The target was a putative surface protein with fasciclin (FAS1) repeats from Krasilnikovia cinnamomea.

Target sequence: MALAGCGSGGEVAAPPHAAPSYTAPSVPQFGNGCAAVPADPANPGSFEAMAAKPVASALAGSEGLSGLAEGFKRAGLVSSLNDAAGLTVFAPTDGAFEKLPAARRHALGADKKQLAGMLSGHVVPQRLTPSQLPGSHTTLSGAKVTVTSQGGVVKVNGSAEVVCANVQTKNATVYLVDTVLTAAE

Starting minibinder sequence: SRISIAALESMSFDELVRLRNRLMRRMEERERNGDGADEEEEIEDRRIYFLINMILRQREAAAAASANQ

Co-folded model of the target and the binder:
């Protein structure tokens, strides 16, 4: 029972208590879009590499999230996101950014305040598990996001689909979305 | 009532620090007294705490950039 002593120390990375890798069998991340995330732990964009880093640094290692990572840098959010106690990030993929009208993408590129406001609407100041995710949540912008789960399909604000759920970083849980979020209603 | 980013950005350094200290004490007190019975209040405190730190970092970075030019 040597491992029981470790459980009492609170230095355990595992969520329930038991073995340090206890969460692994239920697979922390899930969704059809997870296959696009590199499996090789040496890849800085892999699940394992991301889990070891604070959220903005973790996302910067992912080629499929380059638009988001660049947006966080340009908006001046990197250190704030990396230093926060616990967050949920709805992370639009590069494909999600490509769906934006060109005028909208241009406006966001030209105006750091608009960019920061839009990106703040993707961050919830609470670390939400998949079971906590359905419902209404207030983002850093003050706007709410509404998450629904029906038939295994998780949607945000009725339009964005979560394509890879429960991606872990050191201080945040990330949910990859196929659409840039707009304010609820 | 939710404080906007714009409202926080209009506050002085001293006002932001006093507010951050009050939020920190309130969050610490909630943690000592038990679970998250006031979950909505905790989330709003976390939001404002994050935004204050963000604003202070941005002001510090702007000051440093000016000093380097």
């Amino acid at each position: 029972m040597a491992l029981a002593g470790c459980g009492s120390g609170g230095e355990v990375a595992a969520p329930p208590h038991a073995a340090p890798s206890y969460t692994a069998p239920s697979v922390p991340q899930f969704g059809n879009g997870c296959a696009a995330v590199p499996a090789d732990p040496a890849n800085p964009g892999s699940f394992e590499a991301m889990a070891a880093k604070p959220v903005a640094s973790a996302l910067a290692g992912s080629e499929g999230l380059s638009g988001l990572a660049e947006g966080f840098k340009r908006a001046g959010l990197v250190s704030s996101l990396n230093d926060a106690a616990g967050l949920t990030v709805f992370a639009p993929t590069d494909g999600a950014f490509e769906k934006l009208p060109a005028a909208r993408r241009h406006a966001l590129g030209a105006d750091k305040k608009q960019l920061a406001g839009m990106l703040s609407g993707h961050v919830v100041p609470q670390r939400l598990t998949p079971s906590q995710l359905p419902g209404s949540h207030t983002t850093l912008s003050g706007a709410k996001v509404t998450v629904t789960s029906q038939g295994g399909v998780v949607k945000v604000n009725g339009s964005a689909e979560v394509v890879c759920a429960n991606v872990q970083t050191k201080n945040a849980t990330v949910y990859l979305v196929d659409t840039v979020l707009t304010a609820a209603e | 009532s939710r404080i906007s980013i714009a409202a926080l950005e209009s506050m002085s350094f001293d006002e932001l620090v006093r507010l951050r200290n009050r939020l920190m004490r309130r969050m610490e007190e909630r943690e000592r007294n038990g679970d998250g019975a006031d979950e909505e209040e905790e989330i709003e405190d976390r939001r404002i705490y994050f935004l204050i730190n963000m604003i202070l970092r941005q002001r510090e970075a702007a000051a440093a950039a000016s000093a380097n030019q």

All structures and binding effects described here were predicted by a model, and none was measured in an experiment.

The first step changed the binder's Phe50 to Lys and Gln58 to Pro, and predicted engagement of the target waned sharply. Phe50, on helix 3, had rested against the target's Ser80, Leu81, Ala84 and Leu140, while Gln58 only grazed the surface. The variant could not be placed reliably. A charge on that greasy patch or a proline within the helix could each have been responsible. The starting design remained the running best.

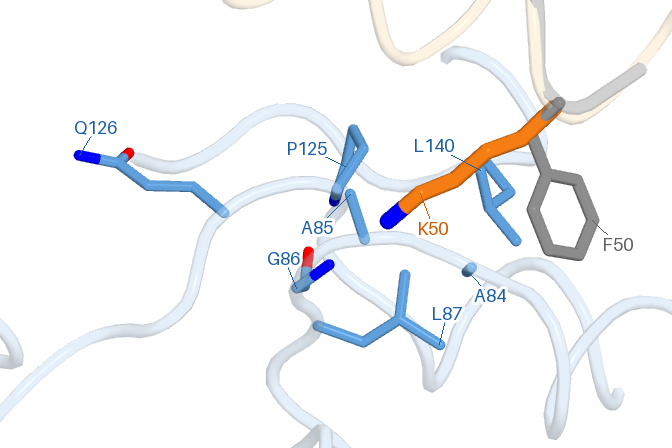
Phe50 to Lys, overlaid on the earlier pose, with the old side chain gray, the new one orange, and target residues including Ala84 and Leu140 blue. These views use one predicted model apiece and draw its polar contacts as dashes; the text follows the consensus of the predictions, so the two can differ.

Arg2 to Ala with Arg47 to Glu in the binder, compared with the running best, produced far looser predicted binding. Arg2, in a loop, had hydrogen-bonded to the target's Thr138 and Gly142. Arg47, on helix 3, had lain against target Leu140 and Gly142 and bonded to the Leu140 backbone. No dependable pose emerged, perhaps because glutamate cannot donate a hydrogen bond as arginine does.

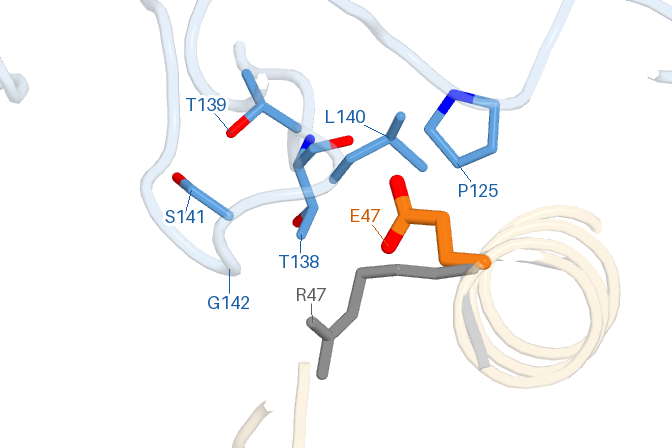
Arg47 to Glu, overlaid on the earlier pose beside target Leu140 and Gly142.

From what the model said, changing the binder's Arg2 to Trp and Phe50 to Tyr likely diminished binding greatly. Tyrosine kept the ring but brought a hydroxyl that may have suited the target's Leu81 and Leu140 poorly. With the pose uncertain, its effect could not be separated from that of the bulky tryptophan.

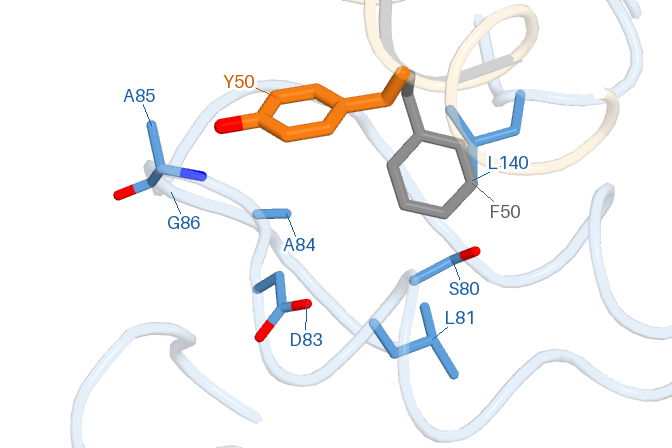
Phe50 to Tyr, overlaid on the earlier pose near target Leu81, Ala84 and Leu140.

In silico, the binder edits Arg2 to Tyr and Arg46 to Met lowered affinity steeply. Arg46, on helix 3, had leaned on Pro125 in a target loop. Methionine could in principle cover a proline too, but the pair of edits removed positive charge and the Arg2 hydrogen bonds, and the model settled on no clear arrangement.

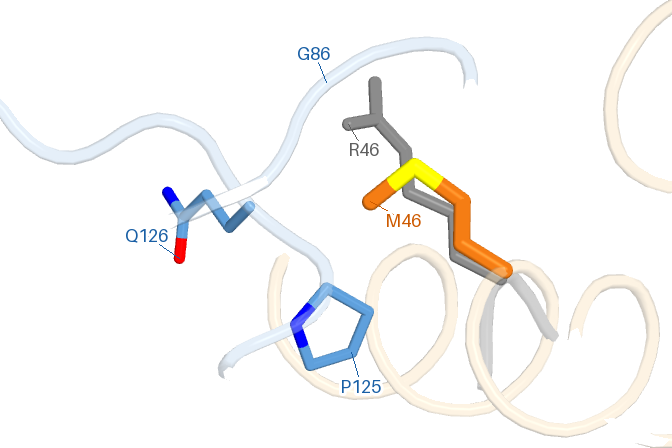
Arg46 to Met, overlaid on the earlier pose near target Pro125 and Gln126.

The form of the binder with Arg46 to Phe and Arg47 to Met was predicted to grip the target far less tightly. These arginines had met the target's Pro125 and Leu140, respectively, and their replacements gave no trustworthy pose. Nonpolar bulk was apparently not enough here, possibly because methionine's side chain could not supply the hydrogen bond to the target backbone.

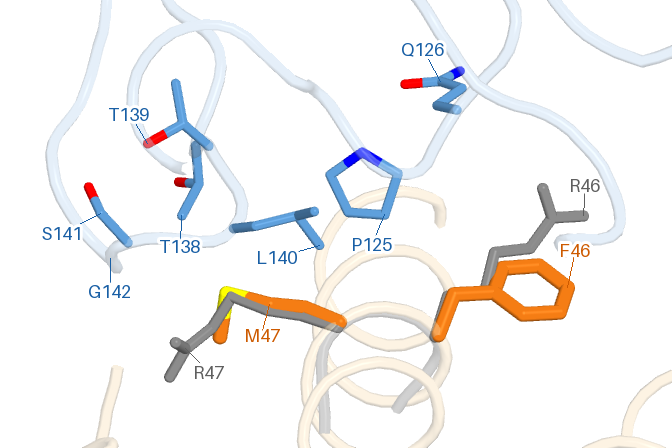
Arg46 to Phe and Arg47 to Met, overlaid on the earlier pose by target Pro125 and Leu140.

With the binder's Arg47 changed to His and Arg57 to Leu, modelled engagement fell heavily. Arg57, farther along helix 3, had made a salt bridge with target Asp83 and a hydrogen bond with target Ser80. Leucine could form neither, and histidine was probably too short to stand in for Arg47, although no reliable structure was available to show it.

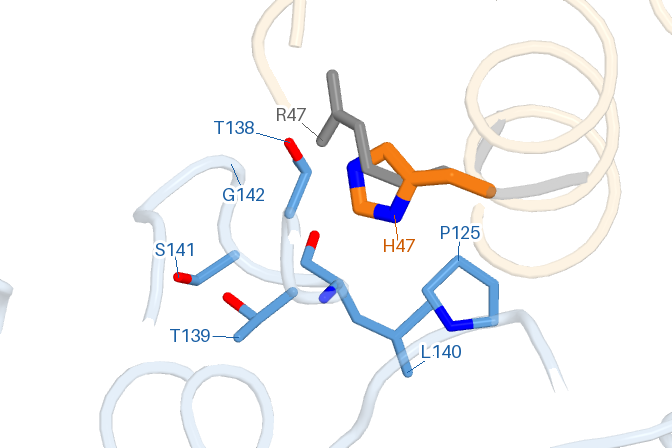
Arg47 to His, overlaid on the earlier pose beside target Leu140 and Gly142.

Arg2 to Gly with Glu39 to Lys in the binder produced predicted binding about equivalent to the running best. Glycine gave up the bonds to target Thr138 and Gly142, and lysine, on helix 3, lost the hydrogen bond to target Gln126. These contacts therefore seemed dispensable, which cast suspicion on the partner edits in the earlier Arg2 steps. Neither edit was kept.

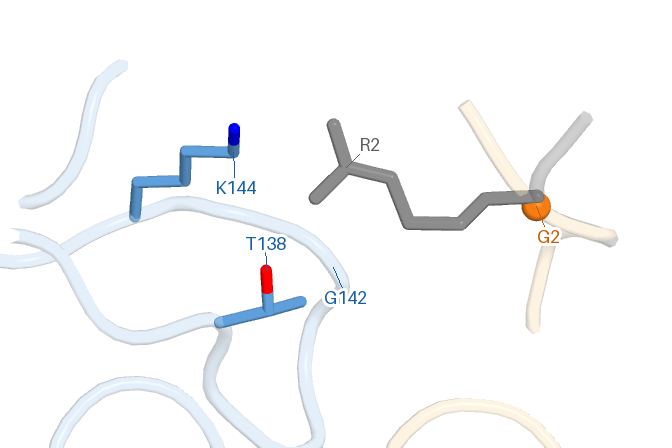
Arg2 to Gly, with target Thr138, Gly142 and Lys144.

According to the model, changing the binder's Ile43 to Tyr and Arg46 to Phe likely weakened binding severely. Ile43 had sat against the target's Pro125 and Gln126, about a helical turn from Arg46. The variant's placement was unresolved, but two aromatic rings may have crowded this loop.

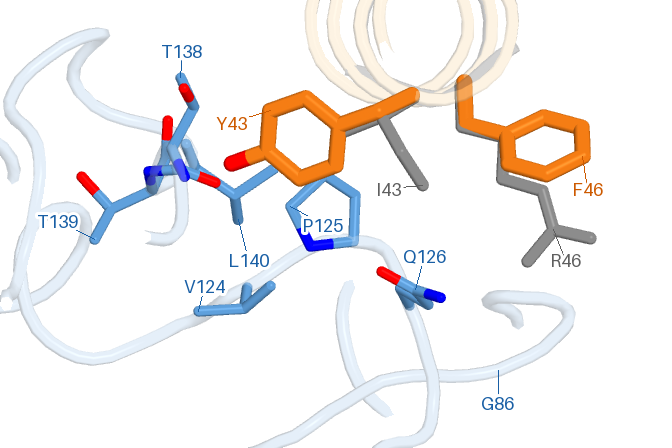
Ile43 to Tyr and Arg46 to Phe, overlaid on the earlier pose near target Pro125 and Gln126.

In silico, Ile43 to Leu with Met54 to Tyr, both on the binder's helix 3, raised affinity. Leu43 stayed against target Gln126 but left Pro125. Where Met54 had touched only target Leu77, Tyr54 covered Gly76 as well and hydrogen-bonded to the backbone of Ala75. A ring with a polar tip plausibly suited this mix of nonpolar surface and accessible backbone, though neither edit was tested alone.

Elsewhere, the binder's Met27, Arg46 and Phe50 gained contact with the target's His17, Pro20 and Leu77, respectively, while binder Arg57 lost its packing against target Asp83. This variant became the running best.

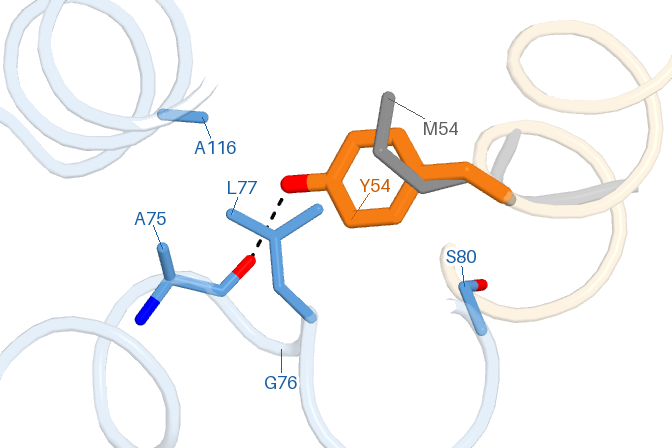
Met54 to Tyr, with the old binder overlaid on the new pose near target Ala75, Gly76 and Leu77.

The binder carrying Glu28 to Asp and Leu51 to Phe was expected to grip the target less tightly. On helix 2, Asp28 found a hydrogen bond to target His17 where glutamate had lacked a steady partner. On helix 3, Phe51 pressed against target Leu140, which leucine had only brushed. These added contacts did not explain the decline, and the edits were dropped.

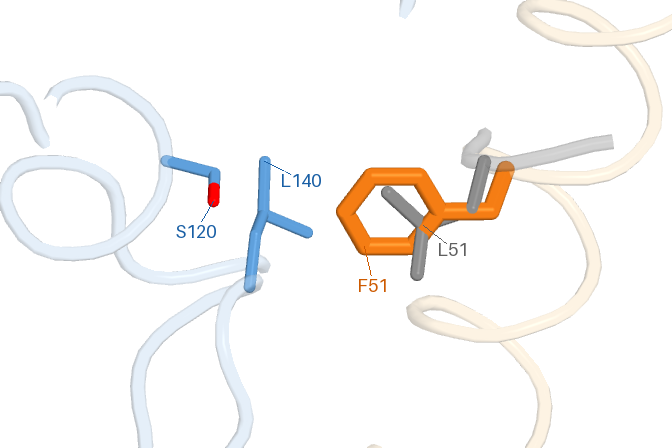
Leu51 to Phe, with target Ser120 and Leu140.

When the binder's Ile5 was changed to Phe and Phe50 to Tyr, predicted engagement dropped steeply. Position 5, on helix 1, lost only a faint touch on target Ser120. Tyr50 kept the target's Ala84 and Leu140, reached Pro125 and bonded to the Ala85 backbone, but left Leu77, Ser80 and Leu81. Satisfying the hydroxyl may have drawn the ring off that helical patch, and a new contact between binder Tyr54 and target Ala116 did not rescue the design.

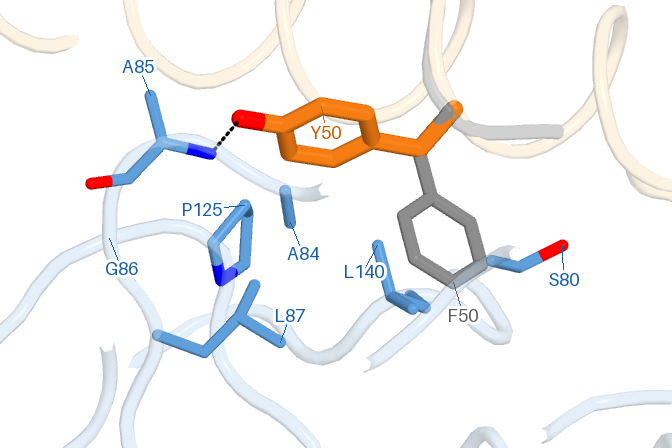
Phe50 to Tyr, with target Ser80, Ala84, Ala85, Pro125 and Leu140.

Glu9 to Gly with Glu31 to Met in the binder, set against the running best, produced much the same computed binding. Helix 1 lost the salt bridge from Glu9 to target Lys113, and helix 2 lost the glancing contact of Glu31 with target His17 and Ala18. Binder Arg46 also left target Pro20. These contacts appeared to contribute little, and the running best stood.

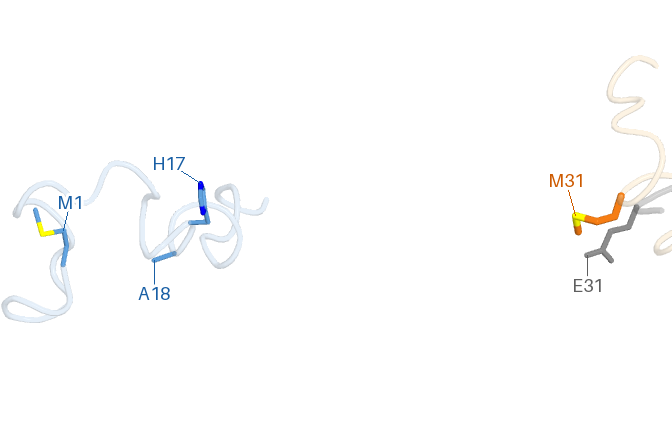
Glu31 to Met, with target His17 and Ala18.

From what the model said, the binder edits Glu31 to Asp and Arg47 to Lys likely diminished binding. Asp31 skimmed the target much as glutamate had. Lys47 retained the charge and the packing against target Leu140, but lost the backbone hydrogen bond and the contact with target Gly142, while binder Arg46 again left target Pro20. This suggested that arginine's reach and flat, hydrogen-donating tip mattered beyond its charge.

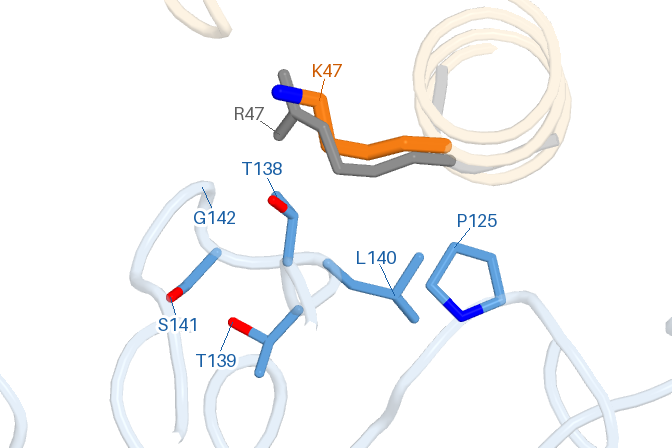
Arg47 to Lys, with target Leu140, Ser141 and Gly142.

Changing the binder's Arg46 to Glu and Arg47 to Met greatly lowered affinity in silico. In the running best, Arg46 lay against target Pro20 and Arg47 held the target's Leu140 loop. The variant had no convincing pose, which could have reflected the reversed charge, the lost backbone bond, or both.

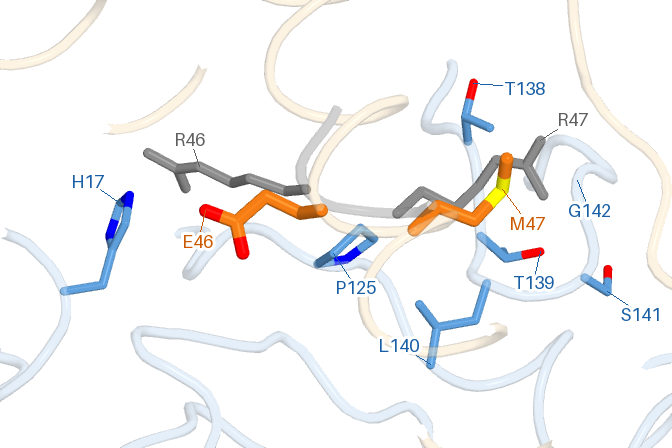
Arg46 to Glu and Arg47 to Met, with target His17, Pro125 and Leu140.

The form of the binder with Arg2 to Met and Gln58 to Glu was predicted to grip the target more tightly. Gln58 had scarcely reached target Ala75 and Gly76, whereas Glu58 formed a salt bridge with target Lys112. Met2 gave up the contacts with target Thr138 and Gly142, but also removed a positive charge from beside target Lys144. The gain could have come from the new attraction, the relieved repulsion, or both. Binder Met27 and Arg46 lost their contacts with target His17 and Pro20. Both edits were carried into the running best.

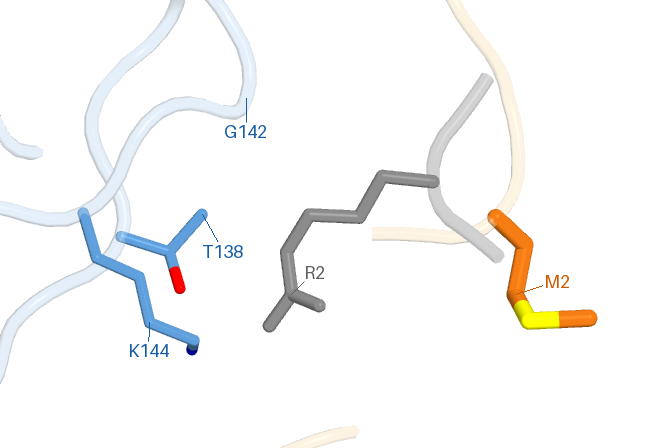
Arg2 to Met, with target Thr138, Gly142 and Lys144.

With the binder's Phe50 changed to Tyr and Tyr54 to Lys, modelled engagement waned drastically. Both original rings had rested on target Leu77, and the variant could not be positioned with any certainty. Adding a hydroxyl and a charge probably made this face of the helix too polar for its partner surface.

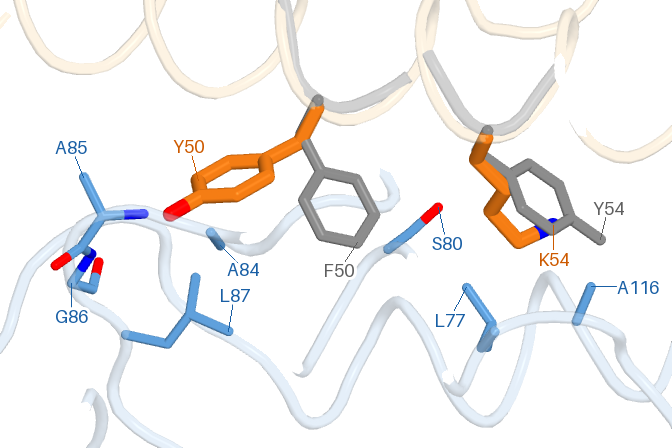
Phe50 to Tyr and Tyr54 to Lys, overlaid on the earlier pose near target Leu77, Ser80 and Ala84.

Phe50 to Met with Arg57 to Ile in the binder produced far looser predicted binding than the running best. Met50 touched the target's Ala84, Leu87 and Leu140 but no longer Leu77, Ser80 or Leu81. Ile57 hardly reached target Ser79 and Ser80, and both the hydrogen bond to Ser80 and the salt bridge to Asp83 vanished. Both edits thus withdrew contacts from the same helical stretch of the target, a likely cause of the loss.

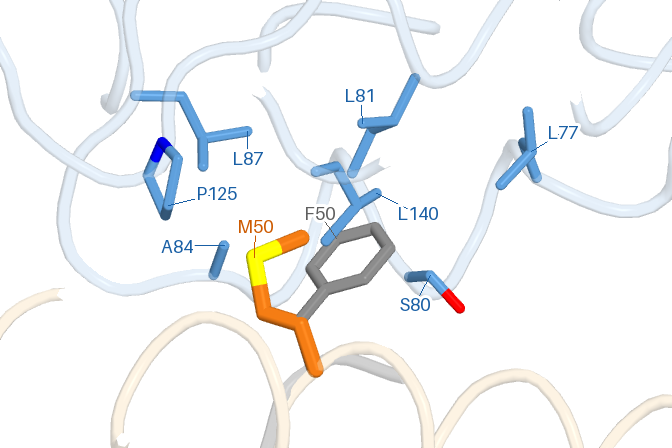
Phe50 to Met, with target Leu77, Leu81, Ala84, Leu87 and Leu140.

By the model's account, changing the binder's Leu51 to Tyr and Glu58 to Arg likely diminished binding a great deal. Tyr51 gained packing against target Ser120 and Leu140 and a hydrogen bond to Ser120, but Arg58 lost the salt bridge to target Lys112 and may have been repelled by it. Binder Glu9 also parted from target Lys113, and binder Arg57 from target Ser79. Neither edit was kept.

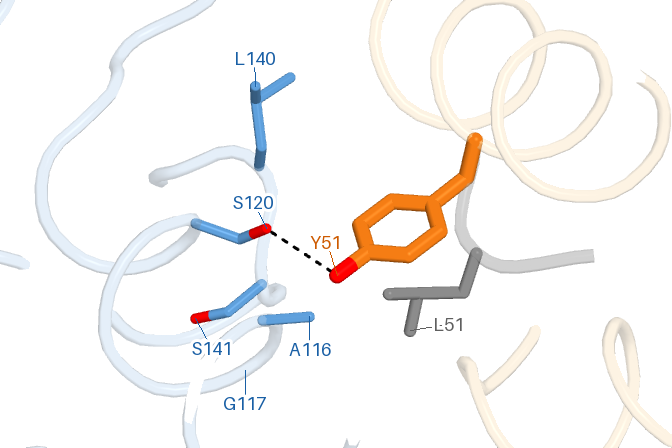
Leu51 to Tyr, with target Ser120 and Leu140.

The best design overall carried Arg2 to Met, Ile43 to Leu, Met54 to Tyr and Gln58 to Glu. It was predicted to bind far better than the start, with a confidently modelled interface.

Final sequence: SMISIAALESMSFDELVRLRNRLMRRMEERERNGDGADEEEELEDRRIYFLINYILREREAAAAASANQ

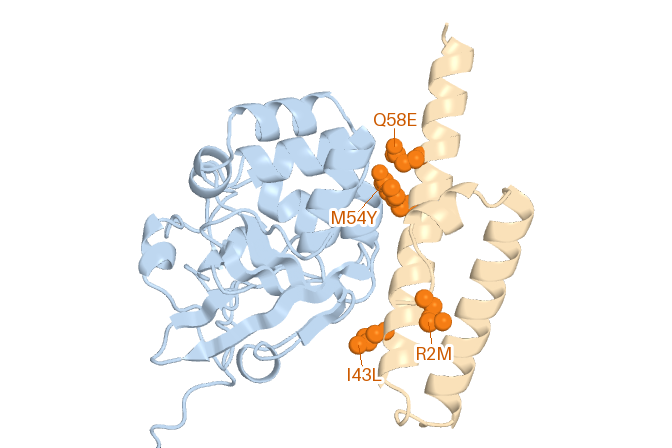
The whole final complex, with the target pale blue, the binder pale orange and the side chains that differ from the start as orange spheres.

The predictions favored an interface carried by the binder's helix 3, although the pairing of edits left each residue's share an inference. At its center they favored phenylalanine at position 50, against the target's Leu77, Ser80, Leu81, Ala84 and Leu140. Arginines flanked it, at 47 to bond with the target's Leu140 backbone and at 57 to pair with its Ser80 and Asp83. The gains came with tyrosine at 54, over target Ala75 to Leu77, alongside leucine at 43 by target Gln126, and with glutamate at 58, facing target Lys112, alongside a neutral methionine at 2. Arginine at 46, beside target Pro125, also seemed worth keeping, whereas the polar contacts of binder positions 2, 9 and 39 appeared expendable.

The predictions disfavored every variant that replaced the binder's Arg46, Arg47, Phe50 or Arg57, even with close relatives such as lysine at 47 or tyrosine at 50. They also went against variants with aromatic rings at 43 or 51, lysine at 54, or proline or arginine at 58. Extra contacts alone did not ensure better predicted binding: the favored designs kept the target's nonpolar patch covered and its neighboring backbone and charged groups suitably paired.